Target, a DUF2218 domain-containing protein from Alphaproteobacteria: MQEATTRFATENGQKYLTQLCKHFAHKIDVEQGDGRAELRFSCGTGYLQAGPDGLHIRVRSPDGANLAETKSVVEDHLLRFAFREEPRPLHWQAAG

Starting binder, an antibody Fv: VH: QVQLVQSGAEVKKPGSSVKVSCKASGGTSSSLFSSWVRQAPGQGLEYLGYIDPSIGDENYNEKFKGRVTITADKSTSTAYMELSSLRSEDTAVYYCARISSSYRSGYYTMDVWGQGTMVTVSS VL: DVVMTQSPLSLPVTLGQPASISCRSSQSLEDEYEPIFLNWFQQRPGQSPRRLIYKVSNRASGVPDRFSGSGSGTDFTLKISRVEAEDVGVYYCMQMSFEPYTFGQGTKLEIK

In silico complex, binder last:
């Protein structure tokens, strides 16, 4: 299993967490509660945590190709929902 | 750049099925987020559905009510559309089109189209 | 389903003159969380469709700057500032904001 982490700096972290969960709820397995969410894609799992400094994101996948897809799915949807903030691409860090 | 190459023309009898393939080649994209669109002779474009294998999602136009099945094989970079219970009004050119959902390509758009596959349904 | 209605359906234009194609959706494509996914495609005679415009107003790579898109809410427009012979074909708007995705009927552009 490979992992990566990032943070999207925003005052709207909870708003985007809620929208990501709502968007995916009829497509995949979604668990949500108390400022946290788990999104279970075919390519991997995204773990979201809203905090005062933005939306914290961890992705976990079985290999590098799936990890790249999981990063792309989460990032592209987040940046789409945050389009009014004119967001920049996320900076991902390997976590393990 | 990515190219989509579809299988050749088919002539089918009413009541049968057809399966059209769409192979992605060129470029470095691994995405098989694929859609299918058809065009009857002299008519406009009609959306059939999509598959997104990365998230495990698919969606179909309800007009076809379970007659359309879209699948993808990542190992061969190929998507498939199968239309069952064929009728004469299913005679059309069938296109595959890649759906881009990436930040750089502007999210949901059909950025690359296949050459089309003519399917003729006649008795 | 969101119905996309184009006008005119047939558009004869003199070479070098402007052209304008309207596309109206049966419901607003606006959303708090998402940009409007309104696309324009060109289909030249005997060819597959190709993308011209995405997200209302963004030109696809390789599309000449005489093509522009605009609009909001339910009303969208494709403009060609000066029509050239190579612009002959059928133009489709398409919304990808709401499933199922839907096309307009097409507008056939001809040189008169």
């Amino acid at each position: 299993m490979q992992e990566a982490t990032t943070r999207f700096a925003t005052e709207n972290g909870q708003k985007y967490l809620t929208q990501l969960c709502k968007h995916f709820a009829h497509k995949i397995d979604v668990e949500q509660g108390d400022g946290r969410a788990e999104l279970r894609f075919s390519c991997g799992t995204g773990y979201l945590q809203a905090g005062p400094d933005g939306l914290h994101i961890r992705v976990r996948s079985p290999d590098g190709a799936n990890l790249a897809e999981t990063k792309s799915v989460v990032e592209d949807h987040l940046l789409r929902f945050a389009f009014r903030e004119e967001p920049r691409p996320l900076h991902w860090q390997a976590a393990g | 750049q990515v190219q989509l190459v579809q299988s050749g023309a088919e002539v089918k009898k009413p009541g049968s099925s057809v399966k059209v393939s769409c192979k992605a080649s060129g470029g470095t994209s691994s995405s098989l987020f694929s859609s299918w669109v058809r065009q009857a002779p002299g008519q406009g474009l009609e959306y059939l559905g999509y598959i997104d294998p990365s998230i495990g999602d698919e969606n179909y136009n309800e007009k076809f009510k379970g007659r359309v099945t879209i699948t993808a094989d990542k190992s061969t970079s190929t998507a498939y559309m199968e239309l069952s219970s064929l009728r004469s009004e299913d005679t059309a050119v069938y296109y595959c089109a890649r759906i881009s959902s990436s930040y750089r390509s502007g999210y949901y758009t059909m950025d690359v189209w296949g050459q089309g596959t003519m399917v003729t349904v006649s008795s | 389903d969101v119905v996309m209605t184009q006008s005119p359906l047939s558009l004869p234009v003199t070479l070098g003159q402007p052209a304008s194609i309207s596309c109206r959706s049966s419901q607003s494509l606006e959303d708090e969380y998402e940009p409007i996914f309104l696309n324009w495609f060109q289909q030249r005679p005997g060819q597959s469709p190709r993308r011209l415009i995405y997200k209302v107003s963004n030109r696809a790579s390789g599309v000449p700057d005489r093509f522009s898109g605009s609009g909001s809410g339910t009303d969208f427009t494709l403009k060609i500032s000066r029509v050239e012979a190579e612009d002959v074909g059928v133009y489709y708007c398409m919304q990808m904001s709401f499933e199922p995705y839907t096309f307009g009927q097409g507008t056939k552009l001809e040189i008169k």

The site is mostly helical. It includes hydrophobic residues such as Phe24, Val73, Leu79, Phe81 and Phe83, acidic Glu69 and Asp76, and basic Arg80 and Arg84. A strand contributes Phe41, and loops supply Lys27, Ser42, Cys43, Pro87 and Pro89.

Binder residues are marked HC (heavy chain) or LC (light chain) and numbered sequentially along each chain; unmarked residues belong to the target. Every structure and binding effect described here is computed, not measured. Each trial modifies the reference, the best design so far, and is compared with it.

## Trial 1

LC Glu34 forms a salt bridge with Arg80 and rests against Phe81. What does LC p.Glu34Phe do?

Result: It is expected to reduce affinity greatly. No reliable binding arrangement emerges, so the new contacts are unknown, but losing the negative charge beside Arg80 is a likely cause.

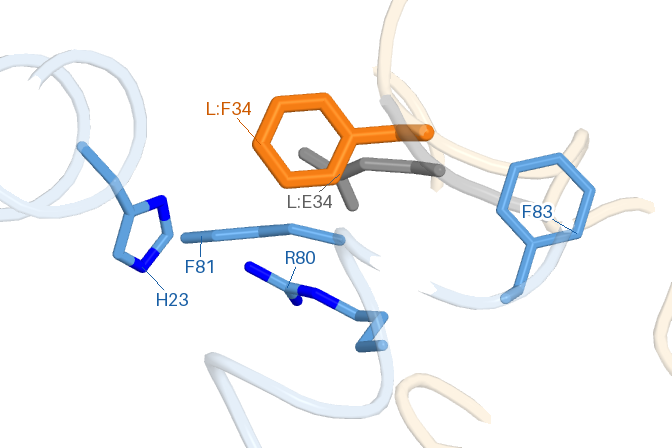
LC p.Glu34Phe, with the old side chain gray, the new one orange, and target His23, Arg80, Phe81 and Phe83 blue. The close-ups each come from a single predicted structure, whose polar contacts are dashed; the text counts only contacts that most of the models share.

## Trial 2

HC Ser54 hydrogen-bonds to Glu69 and, backbone to backbone, to Ser42 and Cys43. LC Tyr33 lies against Lys15 and Gln19. How does HC p.Ser54Lys + LC p.Tyr33His fare?

Result: Affinity is expected to stay about the same, and the reference stands. HC Lys54 keeps a backbone bond to Ser42 and contacts Glu69 and Val73, while LC His33 retains Gln19. The new packing may offset what is lost.

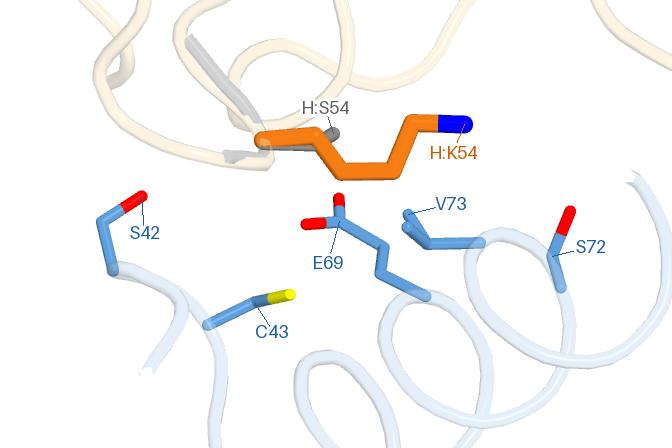
HC p.Ser54Lys near Ser42, Cys43, Glu69 and Val73.

## Trial 3

HC Tyr103 contacts Leu79 and hydrogen-bonds with Asp76 and Pro87. LC Glu34 pairs with Arg80, and LC Pro35 sits against Phe83. What follows from HC p.Tyr103Arg + LC p.Glu34Leu + LC p.Pro35Met?

Result: A large reduction in affinity is expected, and the complex cannot be modelled with confidence. Removing the acid facing Arg80 may again matter, though any of the substitutions could contribute.

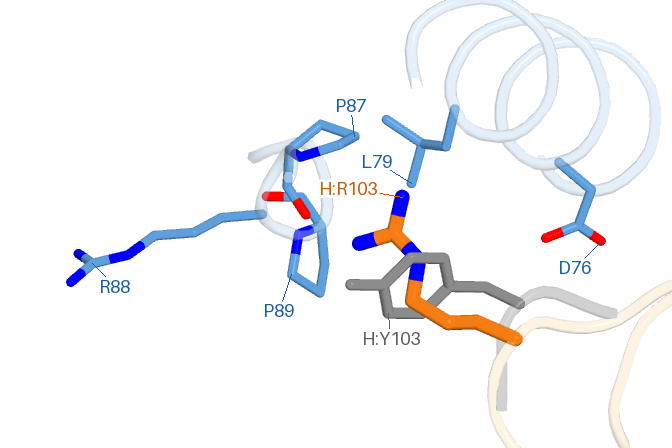
HC p.Tyr103Arg, overlaid on the reference pose, near Asp76, Leu79, Pro87 and Pro89.

## Trial 4

HC Ser54 bonds to Ser42, Cys43 and Glu69. LC Glu32 pairs with Lys15 and makes a backbone bond to Arg84, while LC Pro35 meets Phe83. What about HC p.Ser54Tyr + LC p.Glu32Asp + LC p.Pro35Ile?

Result: The set is expected to reduce affinity sharply. There is no dependable model of its contacts; added bulk and the loss of proline's rigidity are possible causes.

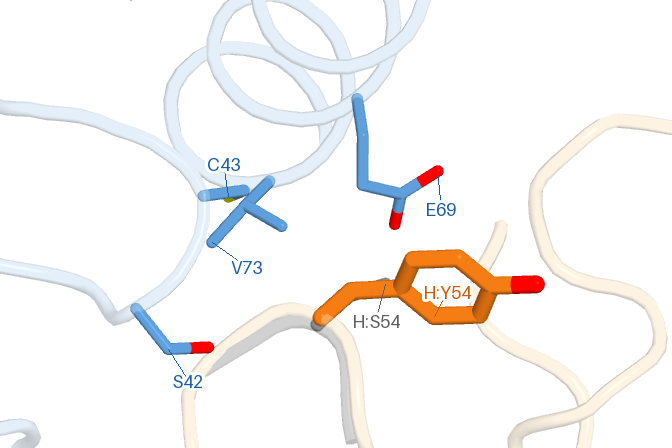
HC p.Ser54Tyr beside Ser42, Cys43, Glu69 and Val73.

## Trial 5

HC Ser101 only grazes Asp76. Does removing its hydroxyl with HC p.Ser101Ala matter?

Result: No appreciable change in affinity is expected, so the reference is kept. Alanine's contact with Asp76 is equally faint, suggesting that the serine hydroxyl contributes little.

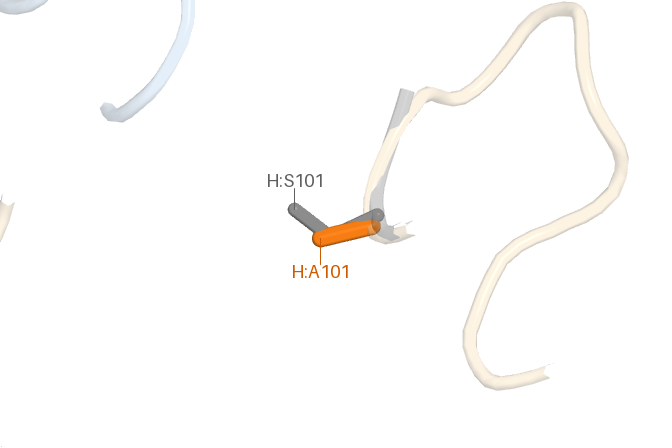
HC p.Ser101Ala, with no target residue near enough to draw.

## Trial 6

LC Asp31 and LC Glu32 make backbone bonds to Arg84, the latter also pairing with Lys15, and LC Pro35 contacts Phe83. What is the effect of LC p.Asp31Trp + LC p.Glu32Tyr + LC p.Pro35Tyr?

Result: Expected affinity falls steeply, with no trustworthy placement of the binder. Exchanging acids and a proline for large aromatics may distort CDR-L1 and weaken its attraction to this basic patch.

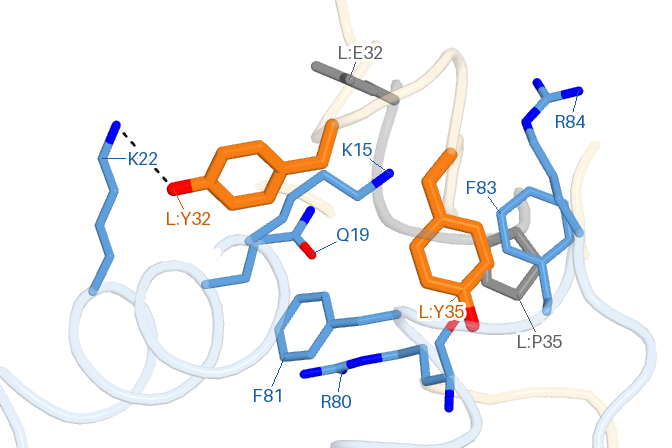
LC p.Glu32Tyr + LC p.Pro35Tyr near Lys15, Arg80, Phe83 and Arg84.

## Trial 7

HC Arg104, in CDR-H3, has no consistent target contact. What does HC p.Arg104Leu do?

Result: It is expected to enhance affinity, and this design becomes the reference. Leucine merely brushes Pro89, so contacts do not explain the gain well. Removing a positive charge from a loop that faces Arg80 may help.

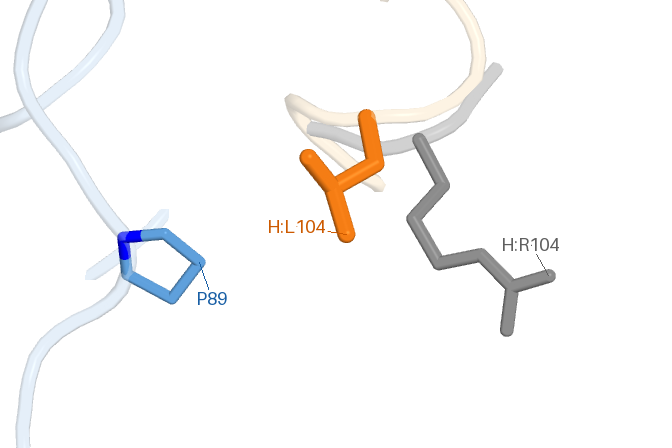
HC p.Arg104Leu beside Pro89.

## Trial 8

LC Tyr33 now lies against Lys15, Gln19 and Phe81, and LC Pro35 against Phe83. How does LC p.Tyr33Val + LC p.Pro35Tyr compare?

Result: The pair is expected to reduce affinity and is dropped. LC Val33 reaches only Phe81, while LC Tyr35 contacts Arg80 and Phe83. New salt bridges form nearby, but HC Ile55 loses Phe24 and HC Tyr108 loses its bond to Arg80. Local gains may come at the cost of the wider fit.

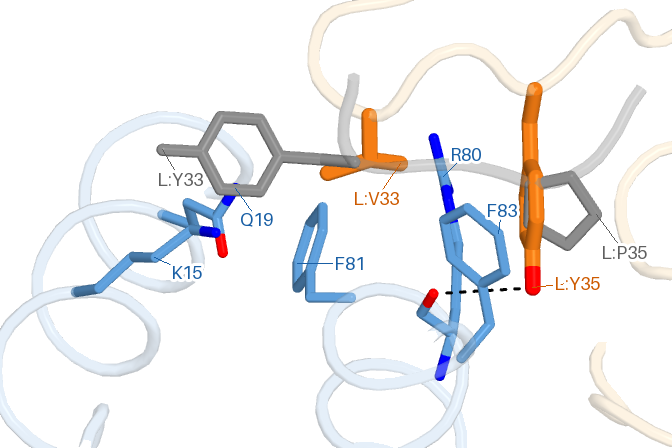
LC p.Tyr33Val + LC p.Pro35Tyr with Lys15, Gln19, Arg80, Phe81 and Phe83.

## Trial 9

HC Ile55 nestles among Phe24, Phe41 and Val73, HC Ser101 grazes Asp76, and LC Phe37 rests on Arg80. What comes of HC p.Ile55Phe + HC p.Ser101Asn + LC p.Phe37Trp?

Result: Reduced affinity is expected. Each position keeps its partners and HC Phe55 adds Lys27, but HC Ser54 loses its bonds to Ser42, Cys43 and Glu69. The larger ring next door may displace it, although that substitution is not tested alone.

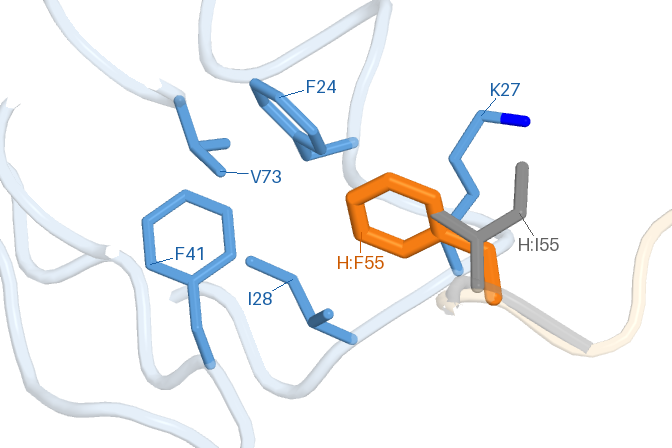
HC p.Ile55Phe among Phe24, Lys27, Phe41 and Val73, with the old binder overlaid on the new pose.

## Trial 10

HC Ser30 makes marginal contact with Glu69, and LC Asp31 has a backbone bond to Arg84. What does HC p.Ser30Arg + LC p.Asp31Asn do?

Result: Together they are expected to enhance affinity, and both enter the reference. HC Arg30 lies against Ser72, while LC Asn31 scarcely reaches Arg84. HC Ser29 and HC Ser54 gain packing against Glu69, the latter also against Cys43. A closer heavy-chain fit is plausible, but neither substitution can be credited separately.

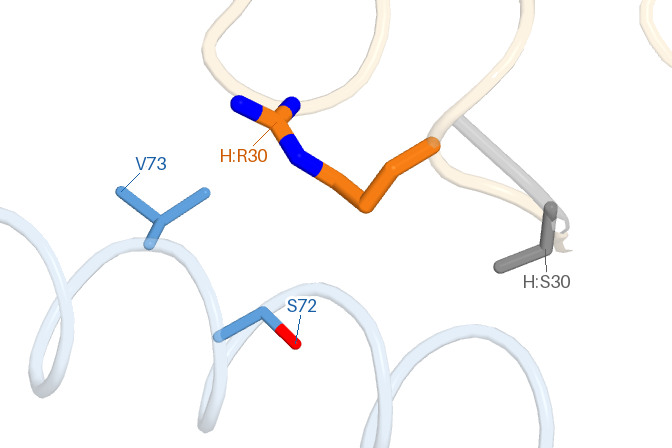
HC p.Ser30Arg near Ser72 and Val73, with the old binder overlaid on the new pose.

## Trial 11

HC Pro53, in CDR-H2, only skims Ser42. Does HC p.Pro53Ala make a difference?

Result: It is expected to reduce affinity, so proline stays. Alanine also skims Ser42, but the packing just gained by HC Ser29 and HC Ser54 disappears. Proline probably holds the loop in a shape that positions its neighbours.

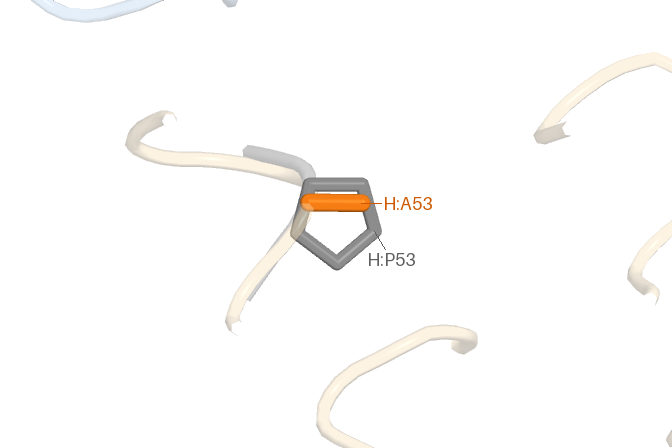
HC p.Pro53Ala, with no target residue within drawing distance.

## Trial 12

HC Ser101 lightly touches Asp76; HC Ser105 and LC Asn58 have no persistent target partners. How does HC p.Ser101Thr + HC p.Ser105Glu + LC p.Asn58Asp fare?

Result: Enhanced affinity is expected, and all three join the reference. HC Thr101 hydrogen-bonds to Asp76 and packs against it, while the new acids make no lasting contact. HC Ser29 gains a bond to Glu69 and HC Tyr107 reaches Phe83, though HC Tyr108 loses its bonds to His77 and Arg80. Threonine's methyl may orient its hydroxyl, and the acids may help at a distance; their shares are unresolved.

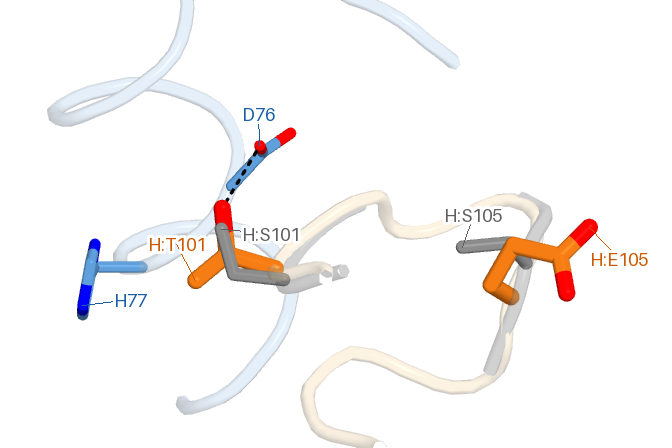
HC p.Ser101Thr + HC p.Ser105Glu with Asp76 and His77.

## Trial 13

HC Ser54 bonds to Ser42, Cys43 and Glu69. HC Ile55 bonds to Ser42 and contacts Phe24, Phe41 and Val73, while LC Glu32 now only brushes Phe83 and Arg84. What follows from HC p.Ser54Met + HC p.Ile55Leu + LC p.Glu32Ile?

Result: This combination is expected to reduce affinity greatly. HC Met54 keeps a bond to Ser42 and touches Cys43 and Val73, but loses its other bonds. HC Leu55 loses Val73 and Ser42, and LC Ile32 gains a backbone bond to Arg84. HC Tyr50 also releases Lys27, suggesting a disturbed CDR-H2 fit.

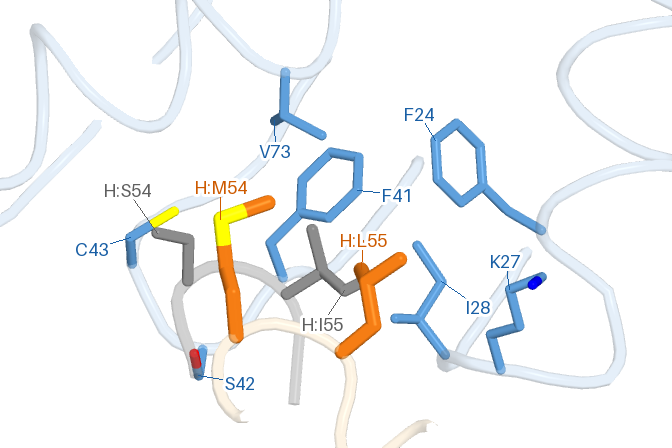
HC p.Ser54Met + HC p.Ile55Leu among Phe24, Phe41, Ser42, Cys43 and Val73.

## Trial 14

HC Tyr50 hydrogen-bonds to Lys27, HC Ser54 to Ser42, Cys43 and Glu69, and the HC Gly56 backbone to Ser42. What about HC p.Tyr50Leu + HC p.Ser54Asp + HC p.Gly56Ser?

Result: Much lower affinity is expected. HC Leu50 has no stable partner, and HC Ser56 hardly meets Ser42. HC Asp54 keeps a backbone bond to Ser42 but sits close to the negative Glu69. Repulsion and lost hydrogen bonds probably combine.

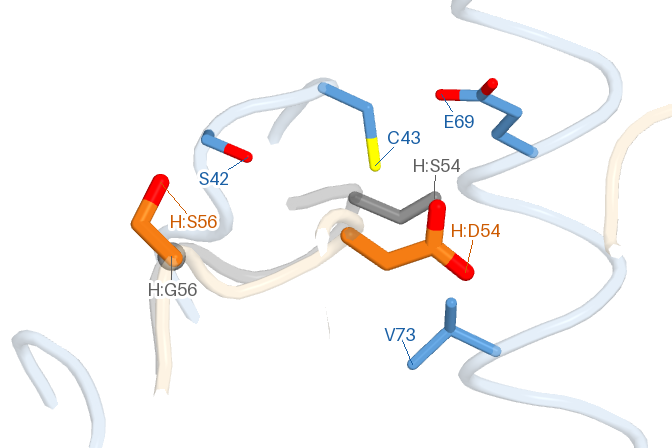
HC p.Ser54Asp + HC p.Gly56Ser near Ser42, Cys43, Glu69 and Val73.

## Trial 15

HC Ser29 hydrogen-bonds to Glu69, and LC Tyr33 leans on Gln19. What is the effect of HC p.Ser29Leu + LC p.Tyr33Asp?

Result: These substitutions are expected to reduce affinity. HC Leu29 contacts Ala68, Glu69 and Ser72 without the hydrogen bond, LC Asp33 bonds to Gln19, and HC Tyr107 loses Phe83. The new contacts may not repay the loss of the hydroxyl, the ring or both.

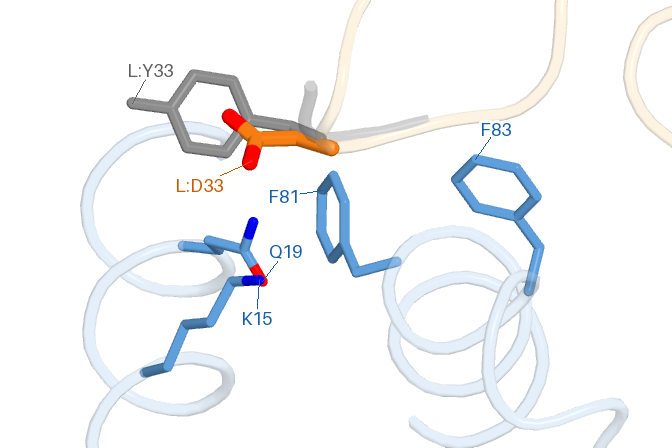
LC p.Tyr33Asp with Lys15, Gln19, Phe81 and Phe83.

## Trial 16

HC Thr101 packs against Asp76 and hydrogen-bonds to it. What does HC p.Thr101Asp do?

Result: Aspartate is expected to reduce affinity, so threonine is retained. The new acid lies close to Asp76, and HC Tyr107 loses Leu79 and Phe83, although HC Tyr103 gains contacts with Asp76 and Pro87. Like-charge repulsion probably shifts CDR-H3.

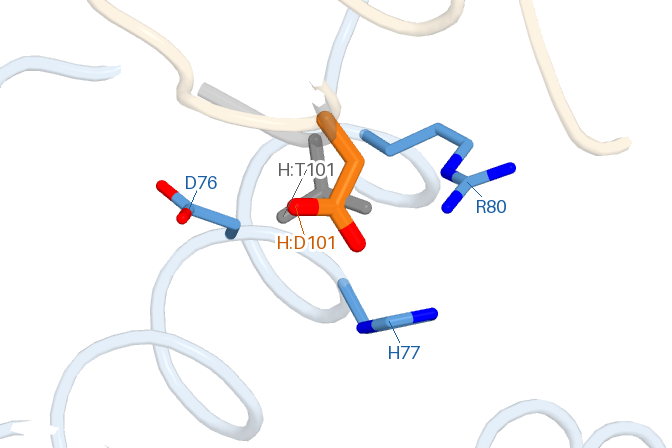
HC p.Thr101Asp beside Asp76, His77 and Arg80.

## The final design

The best design is that of trial 12, carrying HC p.Ser30Arg + HC p.Ser101Thr + HC p.Arg104Leu + HC p.Ser105Glu + LC p.Asp31Asn + LC p.Asn58Asp. Together these are expected to enhance affinity greatly over the start, and the interface is modelled with confidence.

Final sequence: VH: QVQLVQSGAEVKKPGSSVKVSCKASGGTSRSLFSSWVRQAPGQGLEYLGYIDPSIGDENYNEKFKGRVTITADKSTSTAYMELSSLRSEDTAVYYCARISTSYLEGYYTMDVWGQGTMVTVSS VL: DVVMTQSPLSLPVTLGQPASISCRSSQSLENEYEPIFLNWFQQRPGQSPRRLIYKVSDRASGVPDRFSGSGSGTDFTLKISRVEAEDVGVYYCMQMSFEPYTFGQGTKLEIK

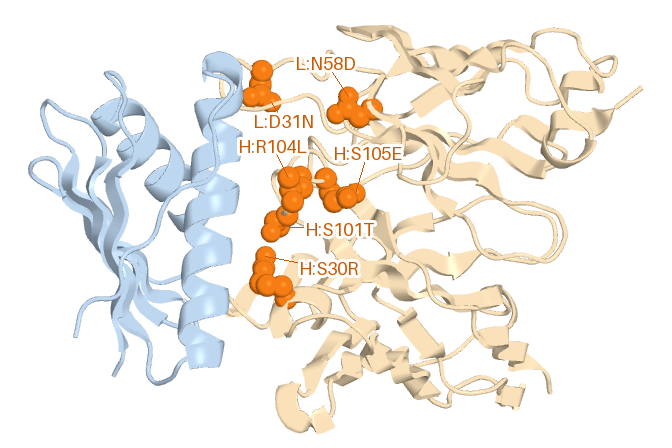
The final complex, with the target pale blue, the binder pale orange, and side chains that differ from the start as orange spheres.

## What this target wants

The predictions favor a closely fitted CDR-H2. HC Pro53 appears to shape it, HC Ser54 and HC Gly56 make backbone bonds to Ser42, and branched HC Ile55 fits among Phe24, Phe41 and Val73. In CDR-H3, they favor a small, uncharged hydrogen-bond donor, HC Thr101, facing Asp76, and leucine over arginine at HC position 104.

Charged target residues meet complementary partners in the model: Arg80 pairs with LC Glu34, Lys27 with HC Asp57 and LC Glu99, and Glu69 with HC Lys74. The rings of HC Tyr103, HC Tyr107, LC Pro35 and LC Phe37 cover the surface around Leu79, Arg80 and Phe83.

Single substitutions argue against replacing LC Glu34 with a hydrophobic residue, removing HC Pro53, or placing an acid beside Asp76. With less certainty, combined substitutions argue against an acid beside Glu69, replacing LC Pro35, or disturbing the CDR-H2 backbone bonds, although lysine at HC position 54 is tolerated in one pairing.